# Mutating a nanobody against a pectinesterase inhibitor domain protein

The target was a pectinesterase inhibitor domain-containing protein from Apioideae.

Target sequence: MASNMYQHLARVWLVMAMIGLFASATEAFGNNRFCKTSDYKQICNLMVKDANNWHDATRNAIQSSIDVAVTLQKMTPTLDKALGRLPGNSKDSTTSTCKETFDNTVDDLKQCLKFLDNNDTASLNIHLSAATSVTDCQDAFQESGAELPPRVAKITEELSKYVSNCLAVSEQT

Starting nanobody, numbered sequentially like the target: QVQLQESGGGLVQAGGSLRLSCAASGSTKIFVVMGWYRQAPGKQREFVAISLIASNFYAGSVKGRFTISRDNAKNTVYLQMNSLEPEDTAVYYCNVLNGSSEYWGQGTQVTVSA

Structure prediction before any mutation:
Amino acid sequence: MASNMYQHLARVWLVMAMIGLFASATEAFGNNRFCKTSDYKQICNLMVKDANNWHDATRNAIQSSIDVAVTLQKMTPTLDKALGRLPGNSKDSTTSTCKETFDNTVDDLKQCLKFLDNNDTASLNIHLSAATSVTDCQDAFQESGAELPPRVAKITEELSKYVSNCLAVSEQT
Amino acid sequence: QVQLQESGGGLVQAGGSLRLSCAASGSTKIFVVMGWYRQAPGKQREFVAISLIASNFYAGSVKGRFTISRDNAKNTVYLQMNSLEPEDTAVYYCNVLNGSSEYWGQGTQVTVSA
């Protein structure tokens, strides 16, 4: 009886040790406390990196979002090909909406860094909330009847999760 | 100052495989946007693949044959290239964004013989 129990405990200990090693390797950026209320915790932990204070966690989350938003901004020219069969005024309206959406998202997120540096948390939260409008380009494509290129749609979806994480992190004062 | 070093290029026969690596140094530990581009002789540089934290994206010409992956602990991005064709012959460049600044490696040559 005692020997059986020790073998069971040893197996459990080995399994827990192996889980602990794999967990450490897969959780290189850990369970950051600033991600506690995030709906996308694994993404959030990578966005905040190794930050250990509110200011750095919020800065890192916003900067991560800017990098993705800039990627979308650079993809704006590829949208002309997707719209090539639309009437000219519908194509121009959709293209303008998408360019404006991506430009405004980048600008709002960059302003958030300035508000953070100035400790203006009210303006920070307003501009983070405004950046949730990143989906307006997808809506314009749906209204035009054209299909948003799947790559742009997926990057937009991921960026929306990043902005949600910025709000979650910023609220952990 | 971010520095990128590509490796893993070489000569391979059509249908073969190569794995490219790009190691980043001189910066923070993780890059959110990492990618691969290529430039064939006499052509403009073209998009191959990008990796975000949760998603990967490919040019249509390589989709299903190439796989981008990343190891955030090593600050490294990989490009697994399978079913290589002569049209894949190019210099392959690693690209990352950091603080909205864009960084490029020096490139690694991939040559696919018929």
């Amino acid at each position: 009886m005692a020997s059986n129990m020790y073998q069971h405990l040893a197996r459990v200990w080995l399994v827990m040790a192996m889980i602990g090693l794999f967990a450490s390797a897969t959780e290189a950026f850990g369970n950051n406390r600033f991600c506690k209320t995030s709906d996308y915790k694994q993404i959030c932990n990578l966005m905040v990196k190794d930050a250990n204070n509110w200011h750095d966690a919020t800065r890192n989350a916003i900067q991560s979002s800017i990098d993705v938003a800039v990627t979308l901004q650079k993809m704006t020219p590829t949208l002309d090909k997707a719209l090539g069969r639309l009437p000219g005024n519908s194509k121009d309206s959709t293209t303008s909406t998408c360019k404006e959406t991506f430009d405004n998202t980048v600008d709002d997120l960059k302003q958030c860094l300035k508000f953070l540096d100035n400790n203006d948390t009210a303006s920070l939260n307003i501009h983070l909330s405004a950046a949730t409008s990143v989906t307006d380009c997808q809506d314009a494509f749906q209204e035009s009847g054209a299909e948003l290129p799947p790559r742009v749609a997926k990057i937009t979806e991921e960026l929306s999760k990043y902005v949600s994480n910025c709000l979650a992190v910023s609220e952990q004062t | 100052q971010v520095q990128l070093q590509e490796s893993g290029g070489g000569l391979v026969q059509a249908g073969g495989s190569l794995r490219l690596s790009c190691a980043a140094s001189g910066s923070t530990k993780i890059f959110v946007v990492m990618g691969w581009y290529r430039q064939a002789p006499g052509k403009q540089r073209e998009f191959v693949a990008i990796s975000l934290i949760a998603s990967n994206f490919y040019a249509g010409s390589v989709k299903g044959r190439f796989t981008i992956s990343r190891d955030n602990a090593k600050n490294t991005v990989y490009l697994q290239m399978n079913s290589l064709e002569p049209e894949d012959t190019a210099v392959y460049y690693c690209n990352v964004l950091n603080g909205s600044s864009e960084y490029w490696g020096q490139g690694t040559q991939v040559t696919v013989s018929a």

All structures and effects on binding described here were computed, and none was measured at the bench.

## Round 1: Leu52Met

Leu52Met, in CDR2, left predicted affinity essentially unchanged. The leucine had rested against the target's Val68, Ile155 and Glu158, and methionine kept those neighbours while also reaching Thr71. Methionine is similarly hydrophobic but longer and more flexible, so the extra reach may have been offset by the cost of ordering its side chain. The starting design remained the parent.

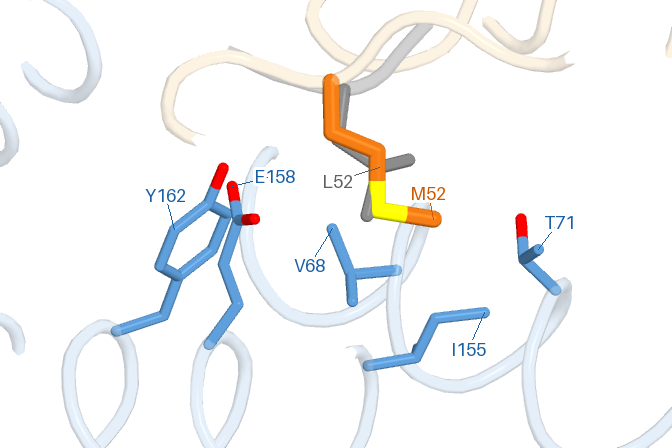
Leu52Met, with the old side chain in gray, the new one in orange, and the target's Val68, Thr71, Ile155, Glu158 and Tyr162 in blue. Throughout, dashed lines are the polar contacts of just the one model drawn; some don't hold up in repeat predictions, and the text doesn't count them.

## Round 2: Ile53Leu

With Ile53Leu, also in CDR2, the nanobody was predicted to bind more tightly. Isoleucine had lain against the target's Leu46 and Tyr162, with its backbone hydrogen-bonded to Glu158 and Tyr162. Leucine gave up those bonds, kept the nonpolar contacts and added the target's Met47.

The surroundings shifted too. The binder's Val32 met the target's Asp67, its Phe57 traded the target's Arg151 for Glu158, and its Lys63 came near the like-charged target Lys154. Binder Leu52 left target Ile155, and binder Ala54 lost a backbone hydrogen bond to target Glu158.

Since the two side chains are isomers, shape was the likely cause: moving the branch away from the backbone may have let the loop settle more comfortably. This variant became the parent.

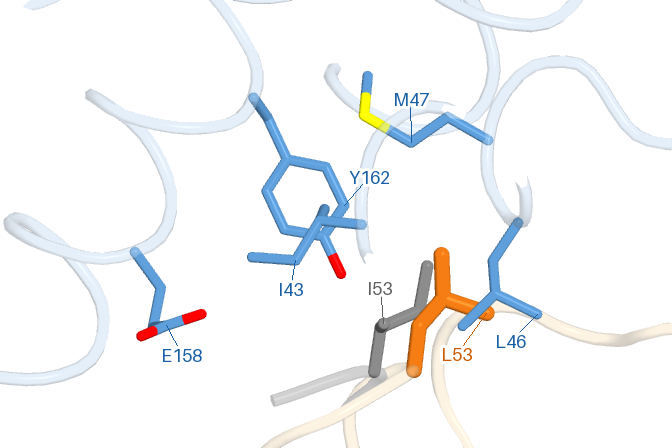
Ile53Leu beside the target's Ile43, Leu46, Met47, Glu158 and Tyr162.

## Round 3: Leu53Thr

Predicted affinity decreased sharply with Leu53Thr. Leucine had sat among the target's Leu46, Met47 and Tyr162, whereas the threonine variant could not be placed reliably on the target, so its contacts were uncertain. Threonine restores a branch next to the backbone and brings a hydroxyl into largely nonpolar surroundings, a combination that may have suited the site poorly. The parent kept Leu53.

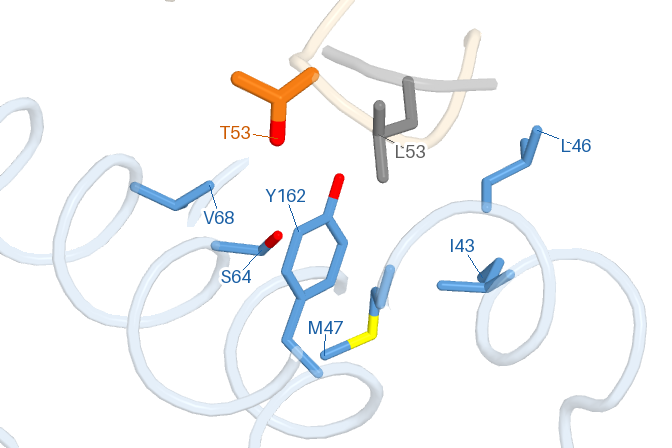
Leu53Thr with the target's Ile43, Leu46, Met47, Ser64, Val68 and Tyr162.

## Round 4: Gly99Thr

Gly99Thr, in CDR3, was predicted to bind far more weakly. The glycine had only grazed the target's Gln63 and Asp67, and no dependable binding arrangement emerged for threonine. Such light contacts hardly explained the loss. Glycine can adopt backbone angles and enter spaces that a branched residue cannot, and the loop may have needed either ability. Gly99 was retained.

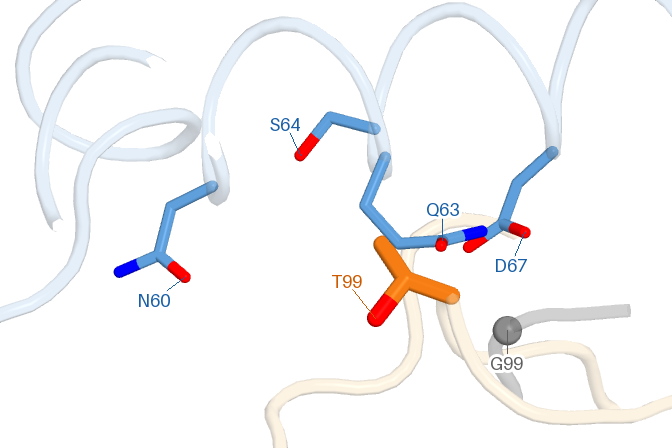
Gly99Thr, with the variant laid onto the parent's pose, near the target's Asn60, Gln63, Ser64 and Asp67.

## Round 5: Ile30Glu

The CDR1 mutation Ile30Glu decreased predicted affinity. Both residues hydrogen-bonded to the target's Lys49 through their backbone, so the contacts offered no direct explanation. Glutamate formed no salt bridge with that lysine. In the starting design, the isoleucine had also touched the target's Phe29 and Leu46, which suggested that a charge was costly so close to a nonpolar surface. The mutation was dropped.

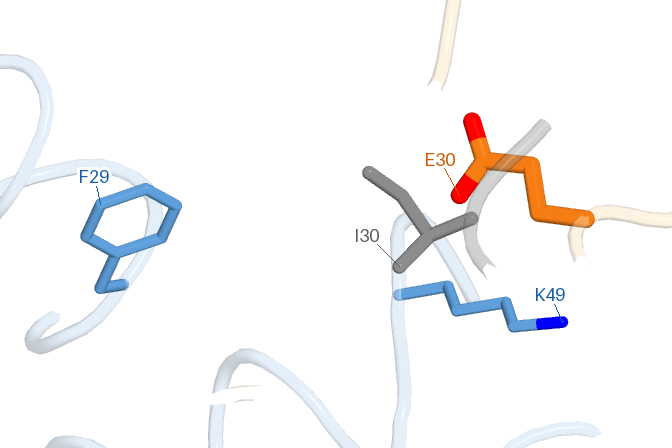
Ile30Glu next to the target's Phe29 and Lys49.

## Round 6: Ala54Leu

Ala54Leu, in CDR2, increased predicted affinity. Alanine had scarcely reached the target's Ile43, while leucine spread across Gln42, Ile43 and Leu46 on the same helix. The larger side chain probably buried hydrophobic surface that a methyl group had left uncovered.

Other loops gained as well. The binder's Lys29 came against the target's Lys49, its Asn95 hydrogen-bonded to the target's Lys74, and the backbone of its Gly99 bonded to the target's Asp67. The design carrying Ile53Leu/Ala54Leu became the parent.

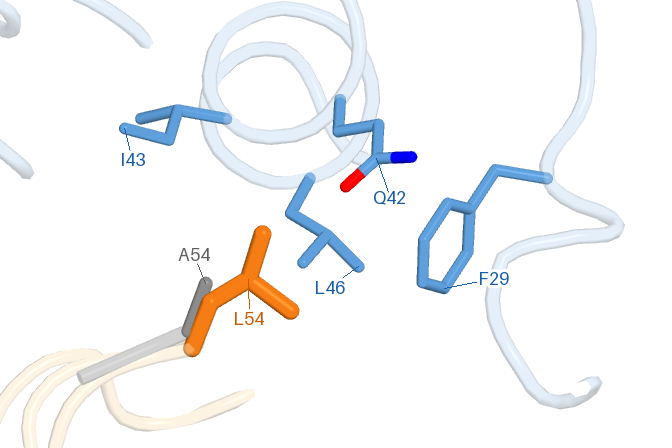
Ala54Leu with the target's Phe29, Gln42, Ile43 and Leu46.

## Round 7: Val33Leu

A large decrease in predicted affinity followed Val33Leu in CDR1. Valine had fitted against the target's Asp67 and Val68. Leucine left both and touched Thr71, a turn further along the helix, and the hydrogen bond from binder Asn95 to target Lys74 disappeared. Both side chains are hydrophobic, so the likelier problem was fit: the longer one seemed unable to occupy valine's place against the helix. The parent stayed as it was.

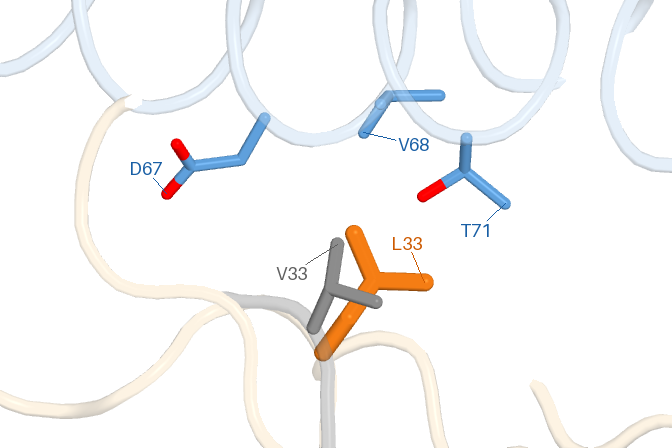
Val33Leu against the target's Asp67, Val68 and Thr71.

## Round 8: Asn95Arg

Asn95Arg, at the base of CDR3, made little difference to predicted affinity. Asparagine had hydrogen-bonded to the target's Lys74, whereas arginine merely brushed it. Losing that bond and placing a positive charge near a lysine might have seemed costly, but the bond apparently contributed little, and the long arginine could perhaps hold its charge away. Asn95 stayed in the parent.

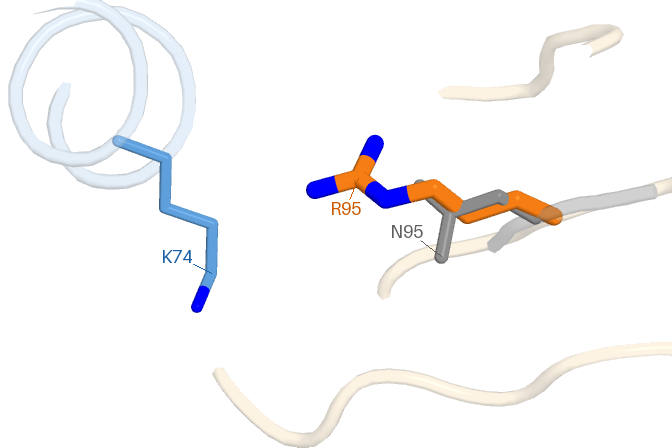
Asn95Arg near the target's Lys74.

## Round 9: Ser100Gly

The nanobody was predicted to bind much more tightly with Ser100Gly in CDR3. Serine had made only glancing contact with the target's Gln63 and Lys110. Glycine formed a backbone hydrogen bond to the target's Asp67, which was already bonded to the binder's Gly99. Further away, binder Ile30 settled against target Leu46 and Lys49, while binder Leu52 lost touch with target Glu158.

Removing the side chain plausibly let the loop turn so that its backbone faced the aspartate, whose carboxylate is a good acceptor for amide hydrogens. The new parent carried Ile53Leu/Ala54Leu/Ser100Gly.

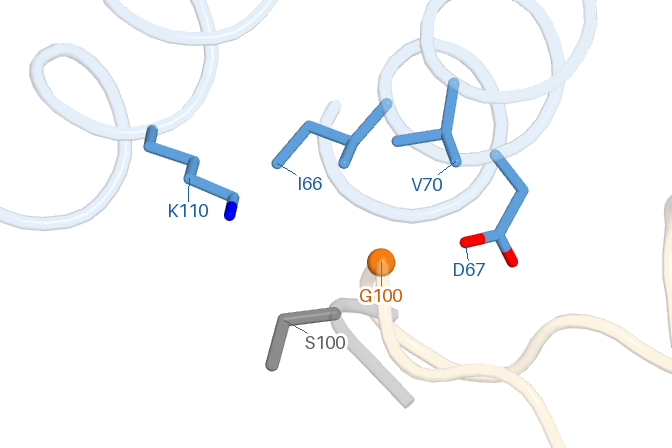
Ser100Gly with the target's Ile66, Asp67, Val70 and Lys110.

## Round 10: Tyr58Gln

Predicted affinity held roughly steady with Tyr58Gln, at the end of CDR2. Tyrosine and glutamine each lay at the fringe of the target's Arg151, and the only other change was renewed contact between binder Leu52 and target Glu158. The position seemed too peripheral for the aromatic ring to matter much. The mutation was not carried forward.

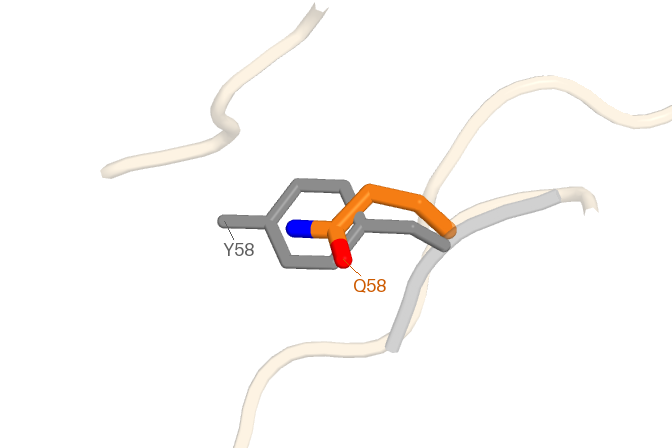
Tyr58Gln, with no target residue close enough to be drawn.

## Round 11: Leu53Tyr

Leu53Tyr was predicted to bind more weakly. In this parent, leucine touched the target's Leu46 and Tyr162. Tyrosine kept both, reached Met47 and hydrogen-bonded to the backbone of Leu46, and binder Leu52 regained target Glu158. However, the binder's Ile30 lost its packing against the target's Leu46 and Lys49.

The bulky ring may have made its own contacts at the expense of CDR1, which shared the same patch of target. Leu53 was kept.

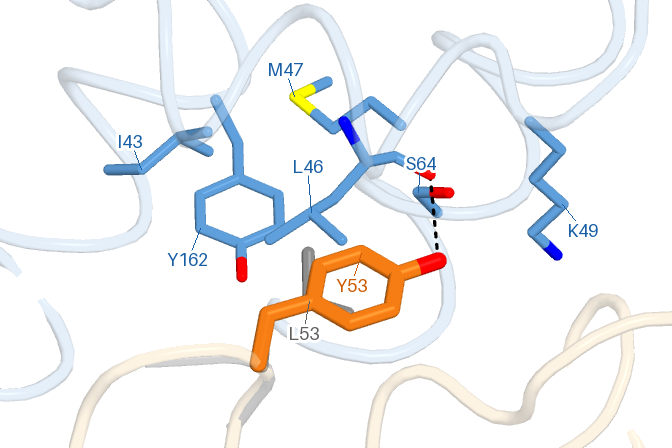
Leu53Tyr among the target's Ile43, Leu46, Met47, Lys49, Ser64 and Tyr162.

## Round 12: Phe57Gln

With Phe57Gln, in CDR2, predicted affinity decreased. The phenyl ring had lain across the target's Arg151, Lys154 and Ile155, and glutamine kept Arg151 and Ile155 but not Lys154.

Nearby, binder Leu52 touched target Glu158, and the backbone of binder Leu53 bonded to target Glu158 and Tyr162. Against those gains, the target's Lys49 lost its packing with binder Lys29 and its hydrogen bond to the backbone of binder Ile30, while the target's Lys74 lost a hydrogen bond to the binder's framework Tyr37.

A flat ring probably covered the isoleucine and the aliphatic stems of the basic residues better than a flexible amide could. The parent kept Phe57.

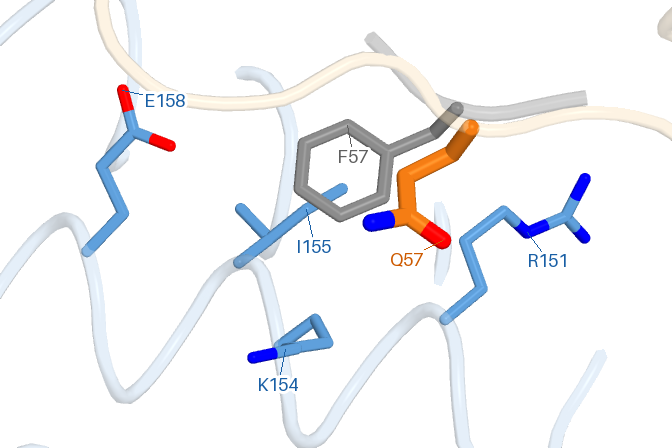
Phe57Gln beside the target's Arg151, Lys154, Ile155 and Glu158.

## Round 13: Leu53Gly

Leu53Gly left predicted affinity about where it had been. Glycine retained only faint contact with the target's Leu46 and Tyr162, where leucine had been seated. Binder Ile30 also lost packing with target Lys49, and binder Leu54 with target Leu46, but binder Leu52 gained the target's Thr71 and Ile155.

Leucine's own packing was evidently dispensable, perhaps because a more flexible loop let its neighbour compensate. Taken together, the variants suggested that position 53 was more sensitive to an awkward side chain, whether branched near the backbone or too bulky, than to having none. The parent was unchanged.

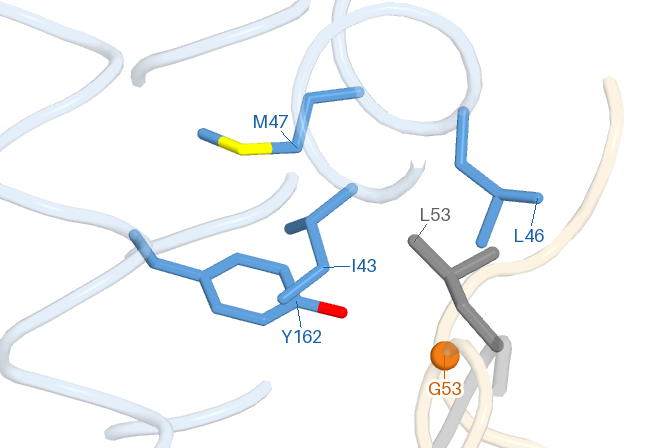
Leu53Gly with the target's Ile43, Leu46, Met47 and Tyr162.

## Round 14: Asn95Gln

Asn95Gln had no appreciable effect on predicted affinity. The longer amide made no persistent contact with the target, and the target's Lys74 lost its hydrogen bonds to both position 95 and Tyr37 of the binder. As with arginine, this suggested that these bonds were worth little, perhaps because water could replace them. Asn95 was retained.

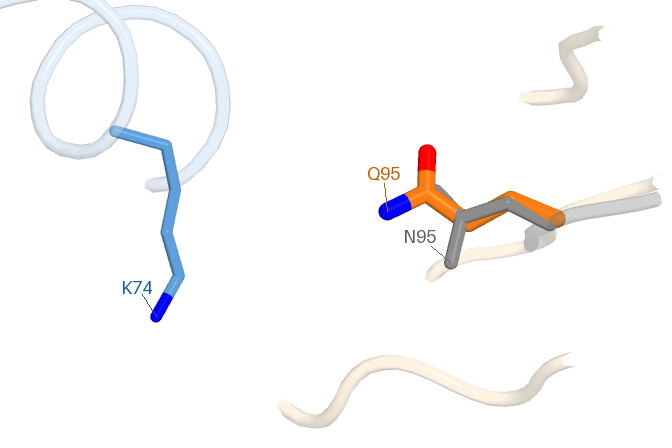
Asn95Gln near the target's Lys74.

## Round 15: Phe57Tyr

The Phe57Tyr variant was predicted to bind about as tightly as the parent. Tyrosine preserved the ring's contacts with the target's Arg151, Lys154 and Ile155 and added a hydrogen bond to Glu158. Binder Leu52 gained target Glu158, and binder Leu53 gained target Met47. In CDR1, though, Lys29 lost its hydrogen bond to the target's Asn60, and Ile30 its packing with the target's Leu46 and Lys49.

Set beside the glutamine result, this suggested that the ring was what mattered, with the hydroxyl bringing no net benefit. The parent kept phenylalanine.

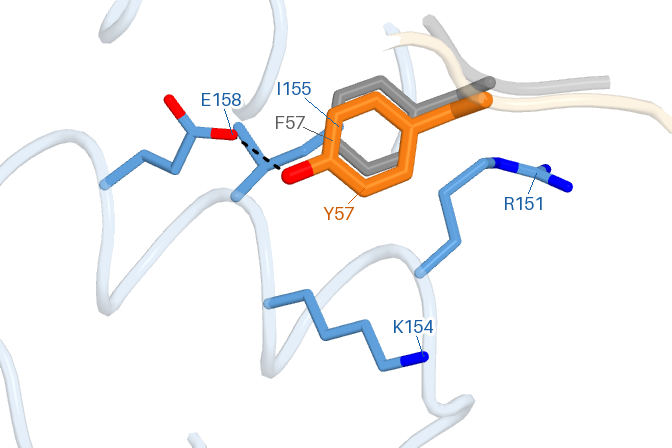
Phe57Tyr with the target's Arg151, Lys154, Ile155 and Glu158.

## The final design

The best design was the round 9 parent, Ile53Leu/Ala54Leu/Ser100Gly. It was predicted to bind far more tightly than the starting nanobody, and its interface was modelled with confidence.

Final sequence: QVQLQESGGGLVQAGGSLRLSCAASGSTKIFVVMGWYRQAPGKQREFVAISLLLSNFYAGSVKGRFTISRDNAKNTVYLQMNSLEPEDTAVYYCNVLNGGSEYWGQGTQVTVSA

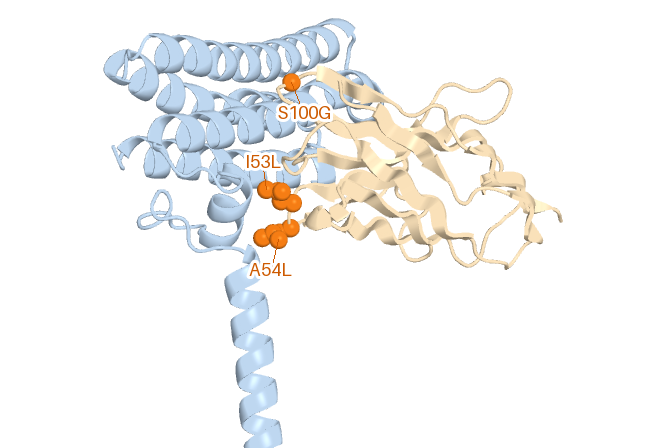
The whole final complex, with the target in pale blue, the binder in pale orange and the side chains that differ from the start as orange spheres.

## What this target wanted from a binder

The predictions favored hydrophobic cover for the target's Ile43 and Leu46 region, supplied by the binder's Leu54 with Ile30 and Leu53 alongside. Leucine did best at 53, although glycine was comparable. At the target's Asp67, they favored a close backbone approach through glycines at binder positions 99 and 100, with the compact Val33 against the target's Asp67 and Val68. Over the target's Arg151, Lys154 and Ile155, they favored an aromatic ring at binder position 57, either phenylalanine or tyrosine.

Binder positions 52, 58 and 95 tolerated the substitutions tried. The binder's Val32, Phe47, Leu97 and Glu102, the last salt-bridged to the target's Lys74, also lay in the interface but were never varied.

The changes to avoid in the binder were threonine at 53 or 99 and leucine at 33, and less severely glutamate at 30, isoleucine or tyrosine at 53, and glutamine at 57. Overall, the predictions rewarded well-fitting shapes and backbone freedom more consistently than added side-chain hydrogen bonds.